# Substitutions in a minibinder against Arabidopsis PAP11

The target is probable plastid-lipid-associated protein 11, chloroplastic (PAP11), from Arabidopsis thaliana.

Target sequence: CSIFANPAQRAKRKLLELISEEDRGLRTQKDPKKRDEIVNAIESMTVIGRSSITTDDSLSATWRLLWTTEKEQLFIIEKAGLFGTTAGDVLQVIDVNKRILNNVITFPPDGVFFVRSDIDIASPQRVNFRFNSAVLRGKNWELPLPPFGKGWFENVYMDGEIRVAKDIRGDYLIVDRAPYNWTESFV

Starting binder sequence: DPEEELKKALEALERLLRALKLDYESPEAYLELAKLLLRAAKLLARAAVEEDRAGNYQEADLLYHQAIMYLFRAMFYLWLALDQETDPSRREQLERLIKELGDKIREYIERAQQLEEKLS

Computed backbone of the complex, before any changes:
């Protein structure tokens, strides 16, 4: 077996190690030096991923949050305790052929917050999105919320395990492929 | 008419969100969004209490959840404003308000849970 990973695998391993204890980004919010280290590692992944097509059929997946800087998502995760729960998996469910993206925050056992979006492929690495609707769902009720926002994100690196993205607001996202497919249900 | 007031508050919130560009976010805009969300939450909470007192527990439960969600969103925008505020007096005022909203959310969650036990 190889004693040394190639440079791309070393950069990926370093990134994953840097984010592993960051509580999906909650701890990073309080540590600008750590944030800078992670962003530098993301730039290394950007160089590795340069010129790749990251918007093909392999983008269609249930993606699970590993780390982000996006403030609203982190606020929701952090404050789930006010609701007597913990935020479970946080997901992006993408289907390129159907041109949809659902952003999902799960609140076990029955809660979910999700935002439905239309997407279109703008370039080999860039996806445009526009929010259509937002829903907060509990066990026996559903509350539609006003949709807001449009923008883009660029998948600067993607492989069989992870995806690294930057968005229009300068926020970062690191996700892995979930071992399941998430489907919308009201249980 | 409380229902008409709620509709107007939600319409004002929607117009403000459309007028704000994603790249043009400021403490003043965050505070204005929070005010609109709190106005909607207050109206929903008042309605929830009225239904609760009338024994309409299913309607009260839904209205409490709606109020909770608007309070939570207001708390987020106050937190964004706080993150950018440098004046110590204004920071303290925002922190107190955020704490008060958290306390109110817990109060409504507890009542909603009691109602849900009655309904189950």
């Amino acid at each position: 077996c190889s004693i040394f990973a190639n440079p791309a695998q070393r950069a990926k391993r370093k990134l994953l190690e840097l984010i592993s204890e960051e509580d999906r980004g909650l701890r990073t919010q309080k540590d600008p030096k750590k944030r800078d280290e992670i962003v530098n590692a993301i730039e290394s992944m950007t160089v590795i991923g340069r010129s790749s097509i990251t918007t093909d059929d392999s983008l269609s997946a249930t993606w699970r949050l590993l780390w982000t800087t996006e403030k609203e998502q982190l606020f929701i995760i952090e404050k789930a305790g006010l609701f007597g729960t913990t935020a479970g998996d946080v997901l992006q469910v993408i289907d390129v052929n159907k041109r949809i993206l659902n952003n999902v925050i799960t609140f076990p056992p029955d809660g979910v917050f999700f935002v439905r979006s239309d997407i279109d492929i703008a370039s080999p690495q860039r996806v445009n999105f526009r929010f259509n609707s937002a829903v907060l769902r509990g066990k026996n009720w559903e509350l539609p919320l006003p949709p807001f926002g449009k923008g883009w994100f660029e998948n600067v690196y993607m492989d069989g395990e992870i995806r690294v993205a930057k968005d229009i607001r300068g926020d970062y996202l690191i996700v892995d492929r979930a071992p399941y497919n998430w489907t919308e249900s009201f249980v | 008419d409380p229902e008409e007031e709620l509709k107007k508050a939600l319409e004002a919130l929607e117009r403000l969100l459309r007028a704000l560009k994603l790249d043009y976010e400021s403490p003043e805009a965050y505070l204005e969004l929070a005010k609109l969300l709190l106005r909607a939450a207050k109206l929903l909470a008042r309605a929830a209490v009225e239904e609760d007192r009338a024994g309409n527990y299913q309607e009260a439960d839904l209205l409490y959840h709606q109020a909770i969600m608007y309070l939570f969103r207001a708390m987020f925008y106050l937190w964004l404003a706080l993150d950018q505020e440098t004046d110590p007096s204004r920071r303290e005022q925002l922190e107190r308000l955020i704490k008060e909203l958290g306390d109110k959310i817990r109060e409504y969650i507890e009542r909603a849970q009691q109602l849900e036990e009655k309904l189950s």

All structures and outcomes described here come from prediction, not measurement.

## His65Trp/Arg73Val

Predicted binding is weaker with His65Trp/Arg73Val, and the starting design remains the parent sequence. Both positions lie in binder helix 3, where His65 rests against target Trp141 and Arg73 only grazes target Phe148. The variant cannot be placed reliably on the target. Tryptophan may be too bulky beside Trp141, but its effect is not separated from the loss of the arginine.

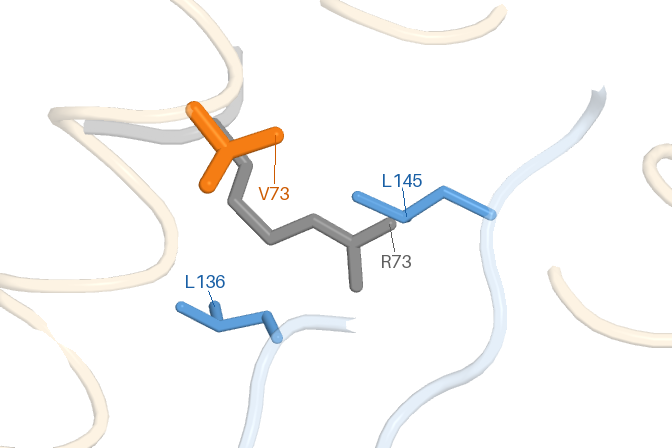
Arg73Val near target Leu136 and Leu145, with the parent overlaid on the variant's pose (old side chain gray, new orange, target residues blue). Dashes in these pictures mark polar contacts in a single prediction; only those that persist from model to model count as bonds in the text.

## His65Trp/Ile109Met

With His65Trp/Ile109Met, computed binding goes down sharply, and neither substitution is kept. In the parent sequence, His65 meets target Trp141, while Ile109 in helix 4 meets target Phe83. No dependable complex emerges for the variant. Suspicion falls on the tryptophan shared with the previous trial, although neither trial isolates it.

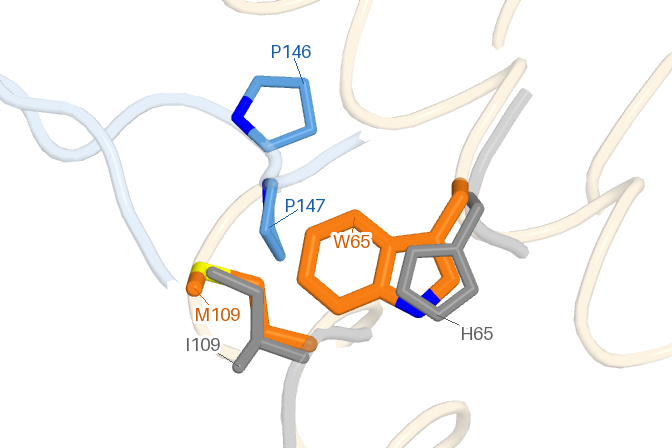
Overlay for His65Trp/Ile109Met, with target Pro146 and Pro147.

## Phe72Val/Leu80Asp

Phe72Val/Leu80Asp is predicted to be strongly deleterious and is discarded. From helix 3, binder Phe72 lies against target Phe75, Ile76, Lys79, Leu82 and Phe83, and binder Leu80 touches target Lys71. The variant's placement is uncertain. Valine probably cannot fill the space left by the ring, and aspartate, despite a charge complementary to lysine, gives up leucine's nonpolar surface.

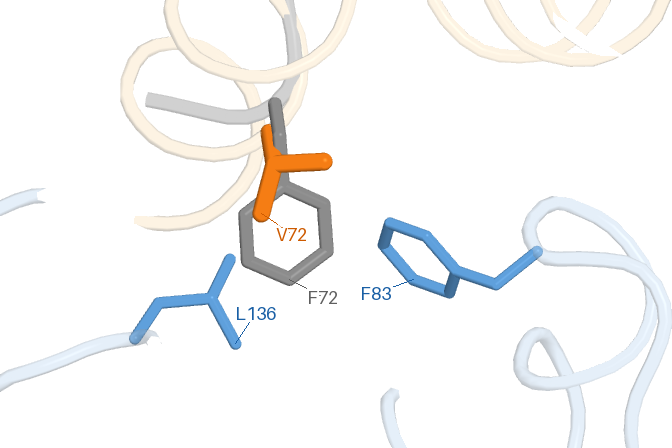
Overlay for Phe72Val, with target Phe83 and Leu136.

## His65Tyr/Asp83Glu

His65Tyr/Asp83Glu greatly improves the modelled interface, and this variant becomes the parent sequence. Both helix 3 positions keep their partners: Tyr65 lies against target Trp141, and Glu83 retains the salt bridge to target Lys71. Elsewhere, binder Phe72 loses contact with target Leu82. Tyrosine may offer a broader packing surface, and the longer glutamate may reach the lysine more easily, but the gain cannot be assigned to either alone.

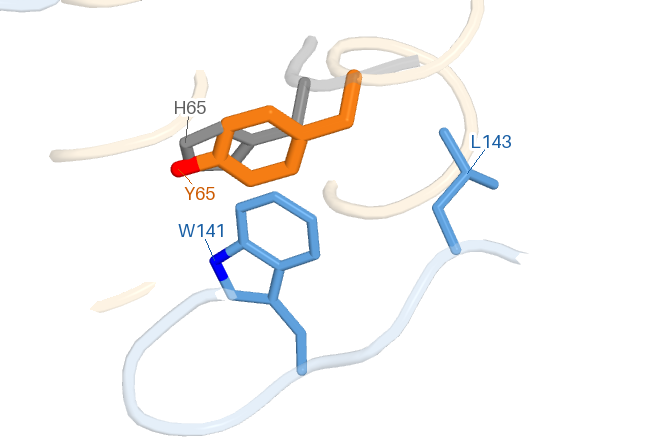
His65Tyr, shown with target Trp141 and Leu143.

## Glu83His

Glu83His makes predicted binding much weaker, so glutamate stays. The substitution removes the negative charge paired with target Lys71, and the binder no longer has a well-defined position. Histidine is mostly uncharged at neutral pH, which makes loss of the salt bridge the likely cause.

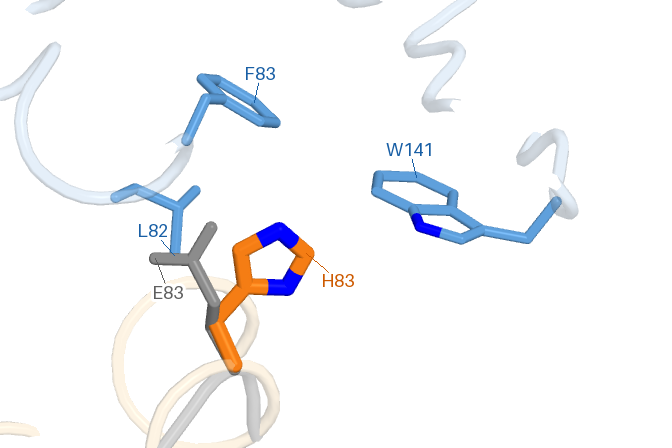
Overlay for Glu83His, with target Leu82, Phe83 and Trp141.

## Met75Gln/Glu83Asp

After Met75Gln/Glu83Asp, the modelled interface deteriorates severely, and the parent sequence is retained. Binder Met75, in helix 3, contacts target Phe75 and Leu82, a nonpolar patch probably ill suited to glutamine's amide. Aspartate shortens the reach toward target Lys71, although it does form that salt bridge in the starting design. The variant has no trustworthy pose, and either change could contribute.

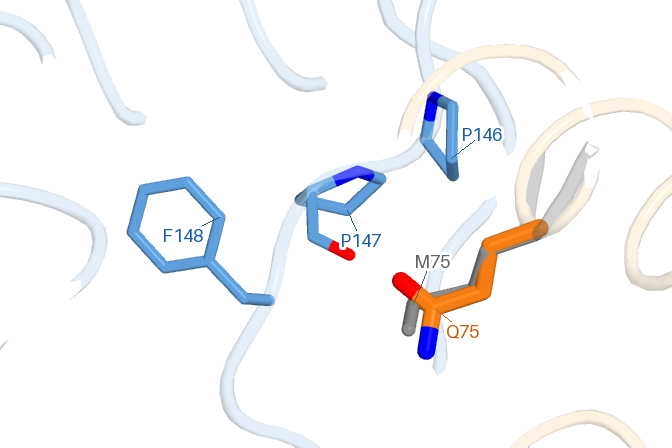
Overlay for Met75Gln, with target Pro146, Pro147 and Phe148.

## Glu83Asp/Glu116Tyr

The pair Glu83Asp/Glu116Tyr sends computed binding down steeply and is not carried forward. In the parent sequence, Glu83 pairs with target Lys71, whereas Glu116 in helix 4 only brushes target Trp141. The new contacts cannot be established. The recurrence of aspartate suggests that side-chain length matters at binder position 83, but the tyrosine may also be costly.

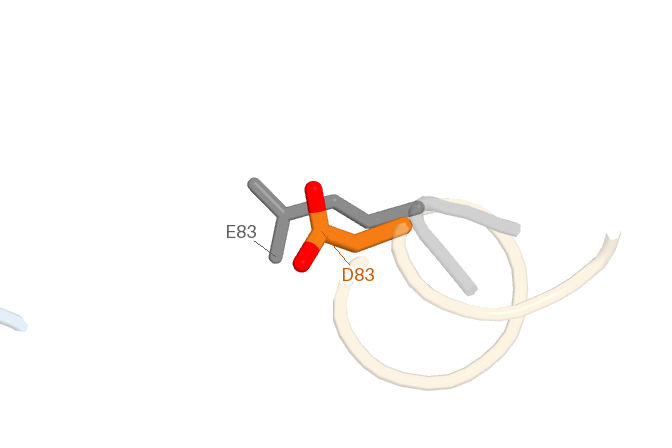
Overlay for Glu83Asp, with no target residue near enough to draw.

## Tyr24Pro/Ile109Met

Tyr24Pro/Ile109Met is predicted to be slightly beneficial, and both substitutions enter the parent sequence. Binder position 24 lies in a loop and makes no persistent target contact as either residue. Met109 touches target Phe83, as isoleucine did. Flexible methionine might fit the ring better, or proline might stiffen the loop, but the contacts do not explain the small gain. The result does point further toward Trp65 as the liability in His65Trp/Ile109Met.

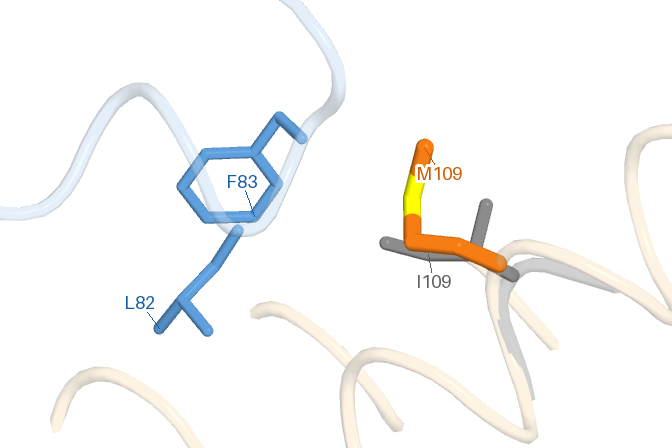
Ile109Met, shown with target Leu82 and Phe83.

## Arg106Asn

With Arg106Asn, predicted binding is far weaker, and arginine is kept. Binder Arg106, in helix 4, leans on target Leu82, while the variant finds no reliable placement. Arginine has a long aliphatic stem that can cover a nonpolar neighbor. Asparagine is probably too short to do so, and it is also less favorable in a helix.

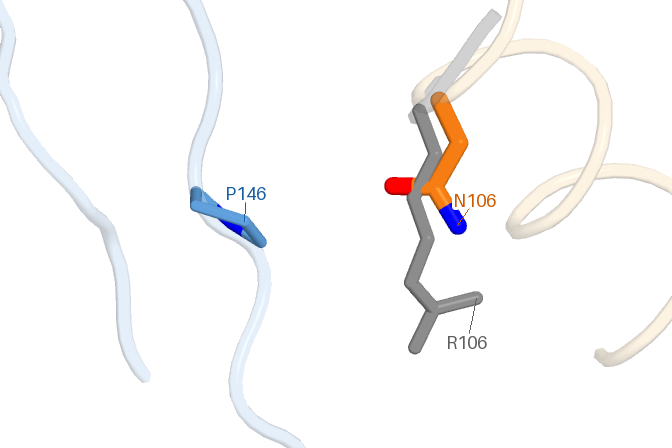
Overlay for Arg106Asn, with target Pro146.

## Met69Phe/Phe76Trp

Met69Phe/Phe76Trp causes the modelled interface to deteriorate greatly, leaving the parent sequence unchanged. In helix 3, binder Met69 contacts target Leu136 and Leu145, and binder Phe76 sits against target Lys71, Glu72 and Phe75. Both replacements remain hydrophobic but add bulk. Crowding is therefore plausible, though the variant's pose is too uncertain to show it.

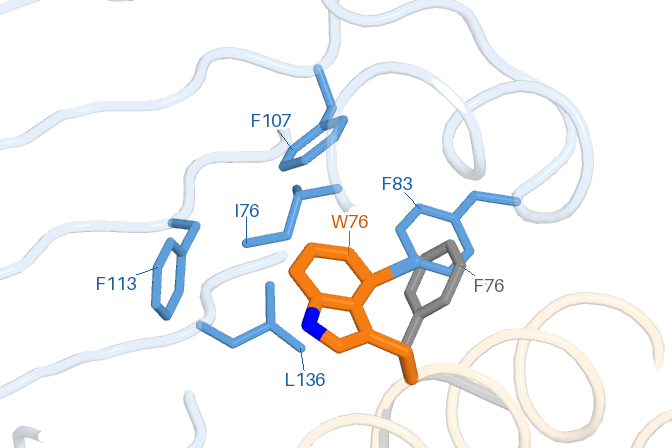
Overlay for Phe76Trp, with target Ile76, Phe83, Phe107, Phe113 and Leu136.

## Glu83Tyr

For Glu83Tyr, computed binding goes down by a wide margin, and the substitution is dropped. Tyrosine can form hydrogen bonds but lacks the charge for a salt bridge to target Lys71, and no convincing complex is predicted. Together with Glu83His, this trial suggests that a polar ring cannot stand in for the carboxylate.

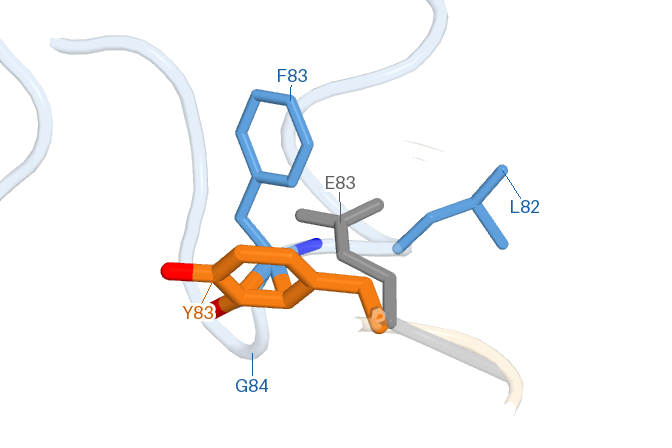
Overlay for Glu83Tyr, with target Leu82, Phe83 and Gly84.

## Tyr65Ile

With Tyr65Ile, predicted binding is stronger, and the variant becomes the parent sequence. Ile65 maintains the contact with target Trp141, and binder Ile105 in helix 4 gains one with target Phe83. An aromatic ring is evidently unnecessary at position 65. A compact nonpolar side chain may fit Trp141 better and let the helices settle closer, which would also agree with the poor showing of both Trp65 variants.

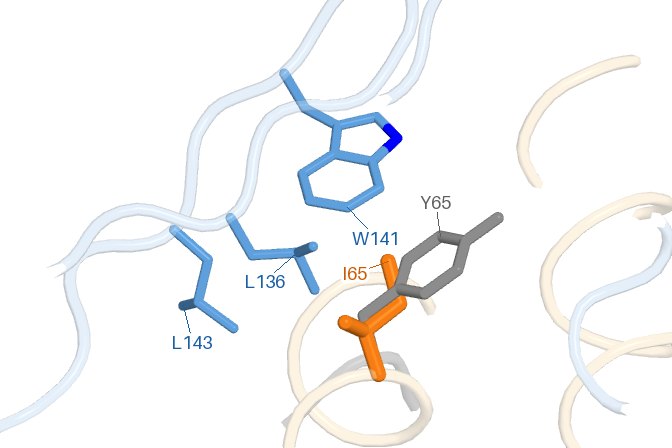
Tyr65Ile, shown with target Leu136, Trp141 and Leu143.

## Phe72Ile

Phe72Ile is predicted to be highly deleterious, so phenylalanine remains. The parent's ring nestles among target Phe75, Ile76, Lys79, Leu82 and Phe83, whereas the variant lacks a credible binding mode. As with valine earlier, a smaller branched side chain probably cannot span this patch. Here the substitution is made alone, indicating that hydrophobicity is not sufficient.

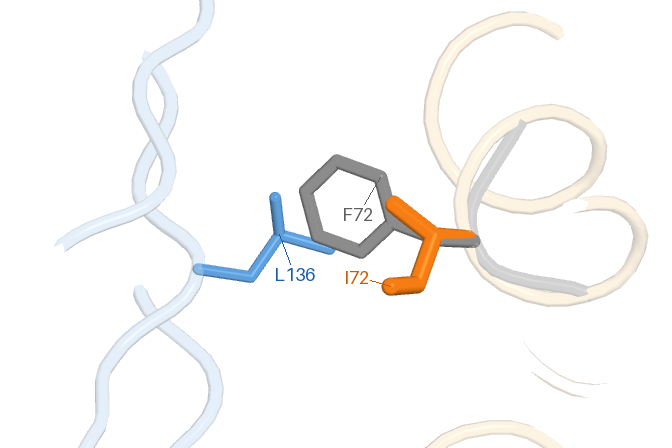
Overlay for Phe72Ile, with target Leu136.

## Lys21Thr/Trp79Ile

Lys21Thr/Trp79Ile leaves predicted binding much weaker and is not adopted. Binder Lys21 in helix 1 lies against target Phe148, and binder Trp79 in helix 3 covers target Lys71 and Phe75. Both replacements are shorter and may fail to reach these partners. The variant's position is unresolved, and the two effects cannot be separated.

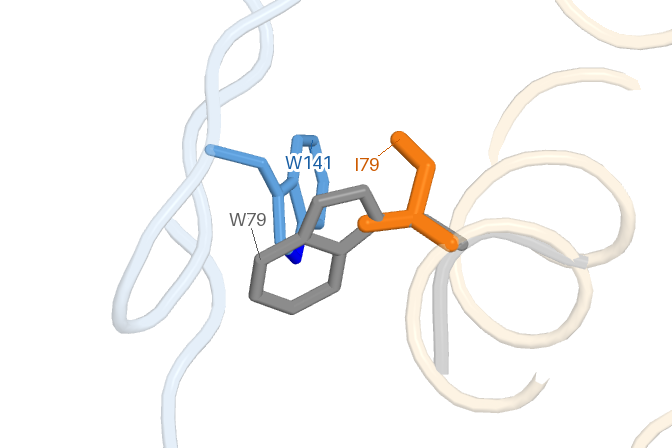
Overlay for Trp79Ile, with target Trp141.

## Tyr24Pro/His65Ile/Asp83Glu/Ile109Met

The best design overall carries Tyr24Pro/His65Ile/Asp83Glu/Ile109Met relative to the start. Its predicted binding is far stronger than that of the starting design, and its interface is modelled with confidence.

Final binder sequence: DPEEELKKALEALERLLRALKLDPESPEAYLELAKLLLRAAKLLARAAVEEDRAGNYQEADLLYIQAIMYLFRAMFYLWLALEQETDPSRREQLERLIKELGDKIREYMERAQQLEEKLS

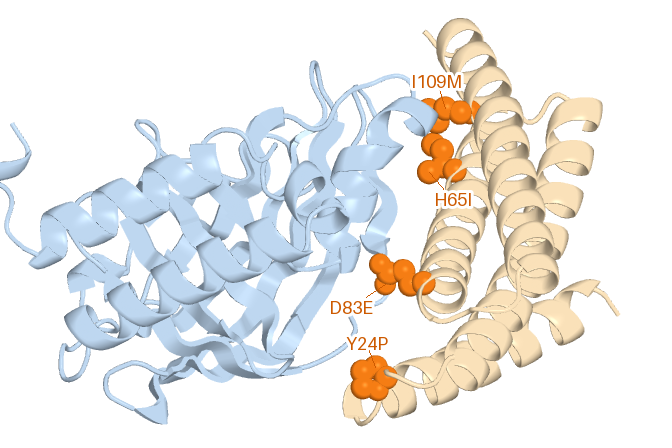
The final complex, with the target pale blue, the binder pale orange and side chains that differ from the start as orange spheres.

Against PAP11, the predictions favor a largely nonpolar face on binder helix 3. Its center is an aromatic Phe72, set among target Phe75, Ile76, Lys79, Leu82 and Phe83, with binder Ile68, Met75, Phe76 and Trp79 extending the packing. Toward one end, isoleucine is the preferred residue of those tried at binder position 65, facing target Trp141, while binder Met69 meets target Leu136. At the other end, binder position 83 calls for a negative charge opposite target Lys71, probably best supplied by glutamate.

The flanking helices add support. Binder Ile105, the long Arg106 and Met109 cover target Leu82 and Phe83, binder Leu17 and Lys21 contact target Phe148, and binder Glu116 hydrogen-bonds to target Trp141.

The predictions most clearly disfavor isoleucine at binder position 72, histidine or tyrosine at 83, and asparagine at 106. Paired substitutions argue more tentatively against tryptophan at 65, added bulk at 69 and 76, polar residues at 75 and 80, and shorter side chains at 21 and 79.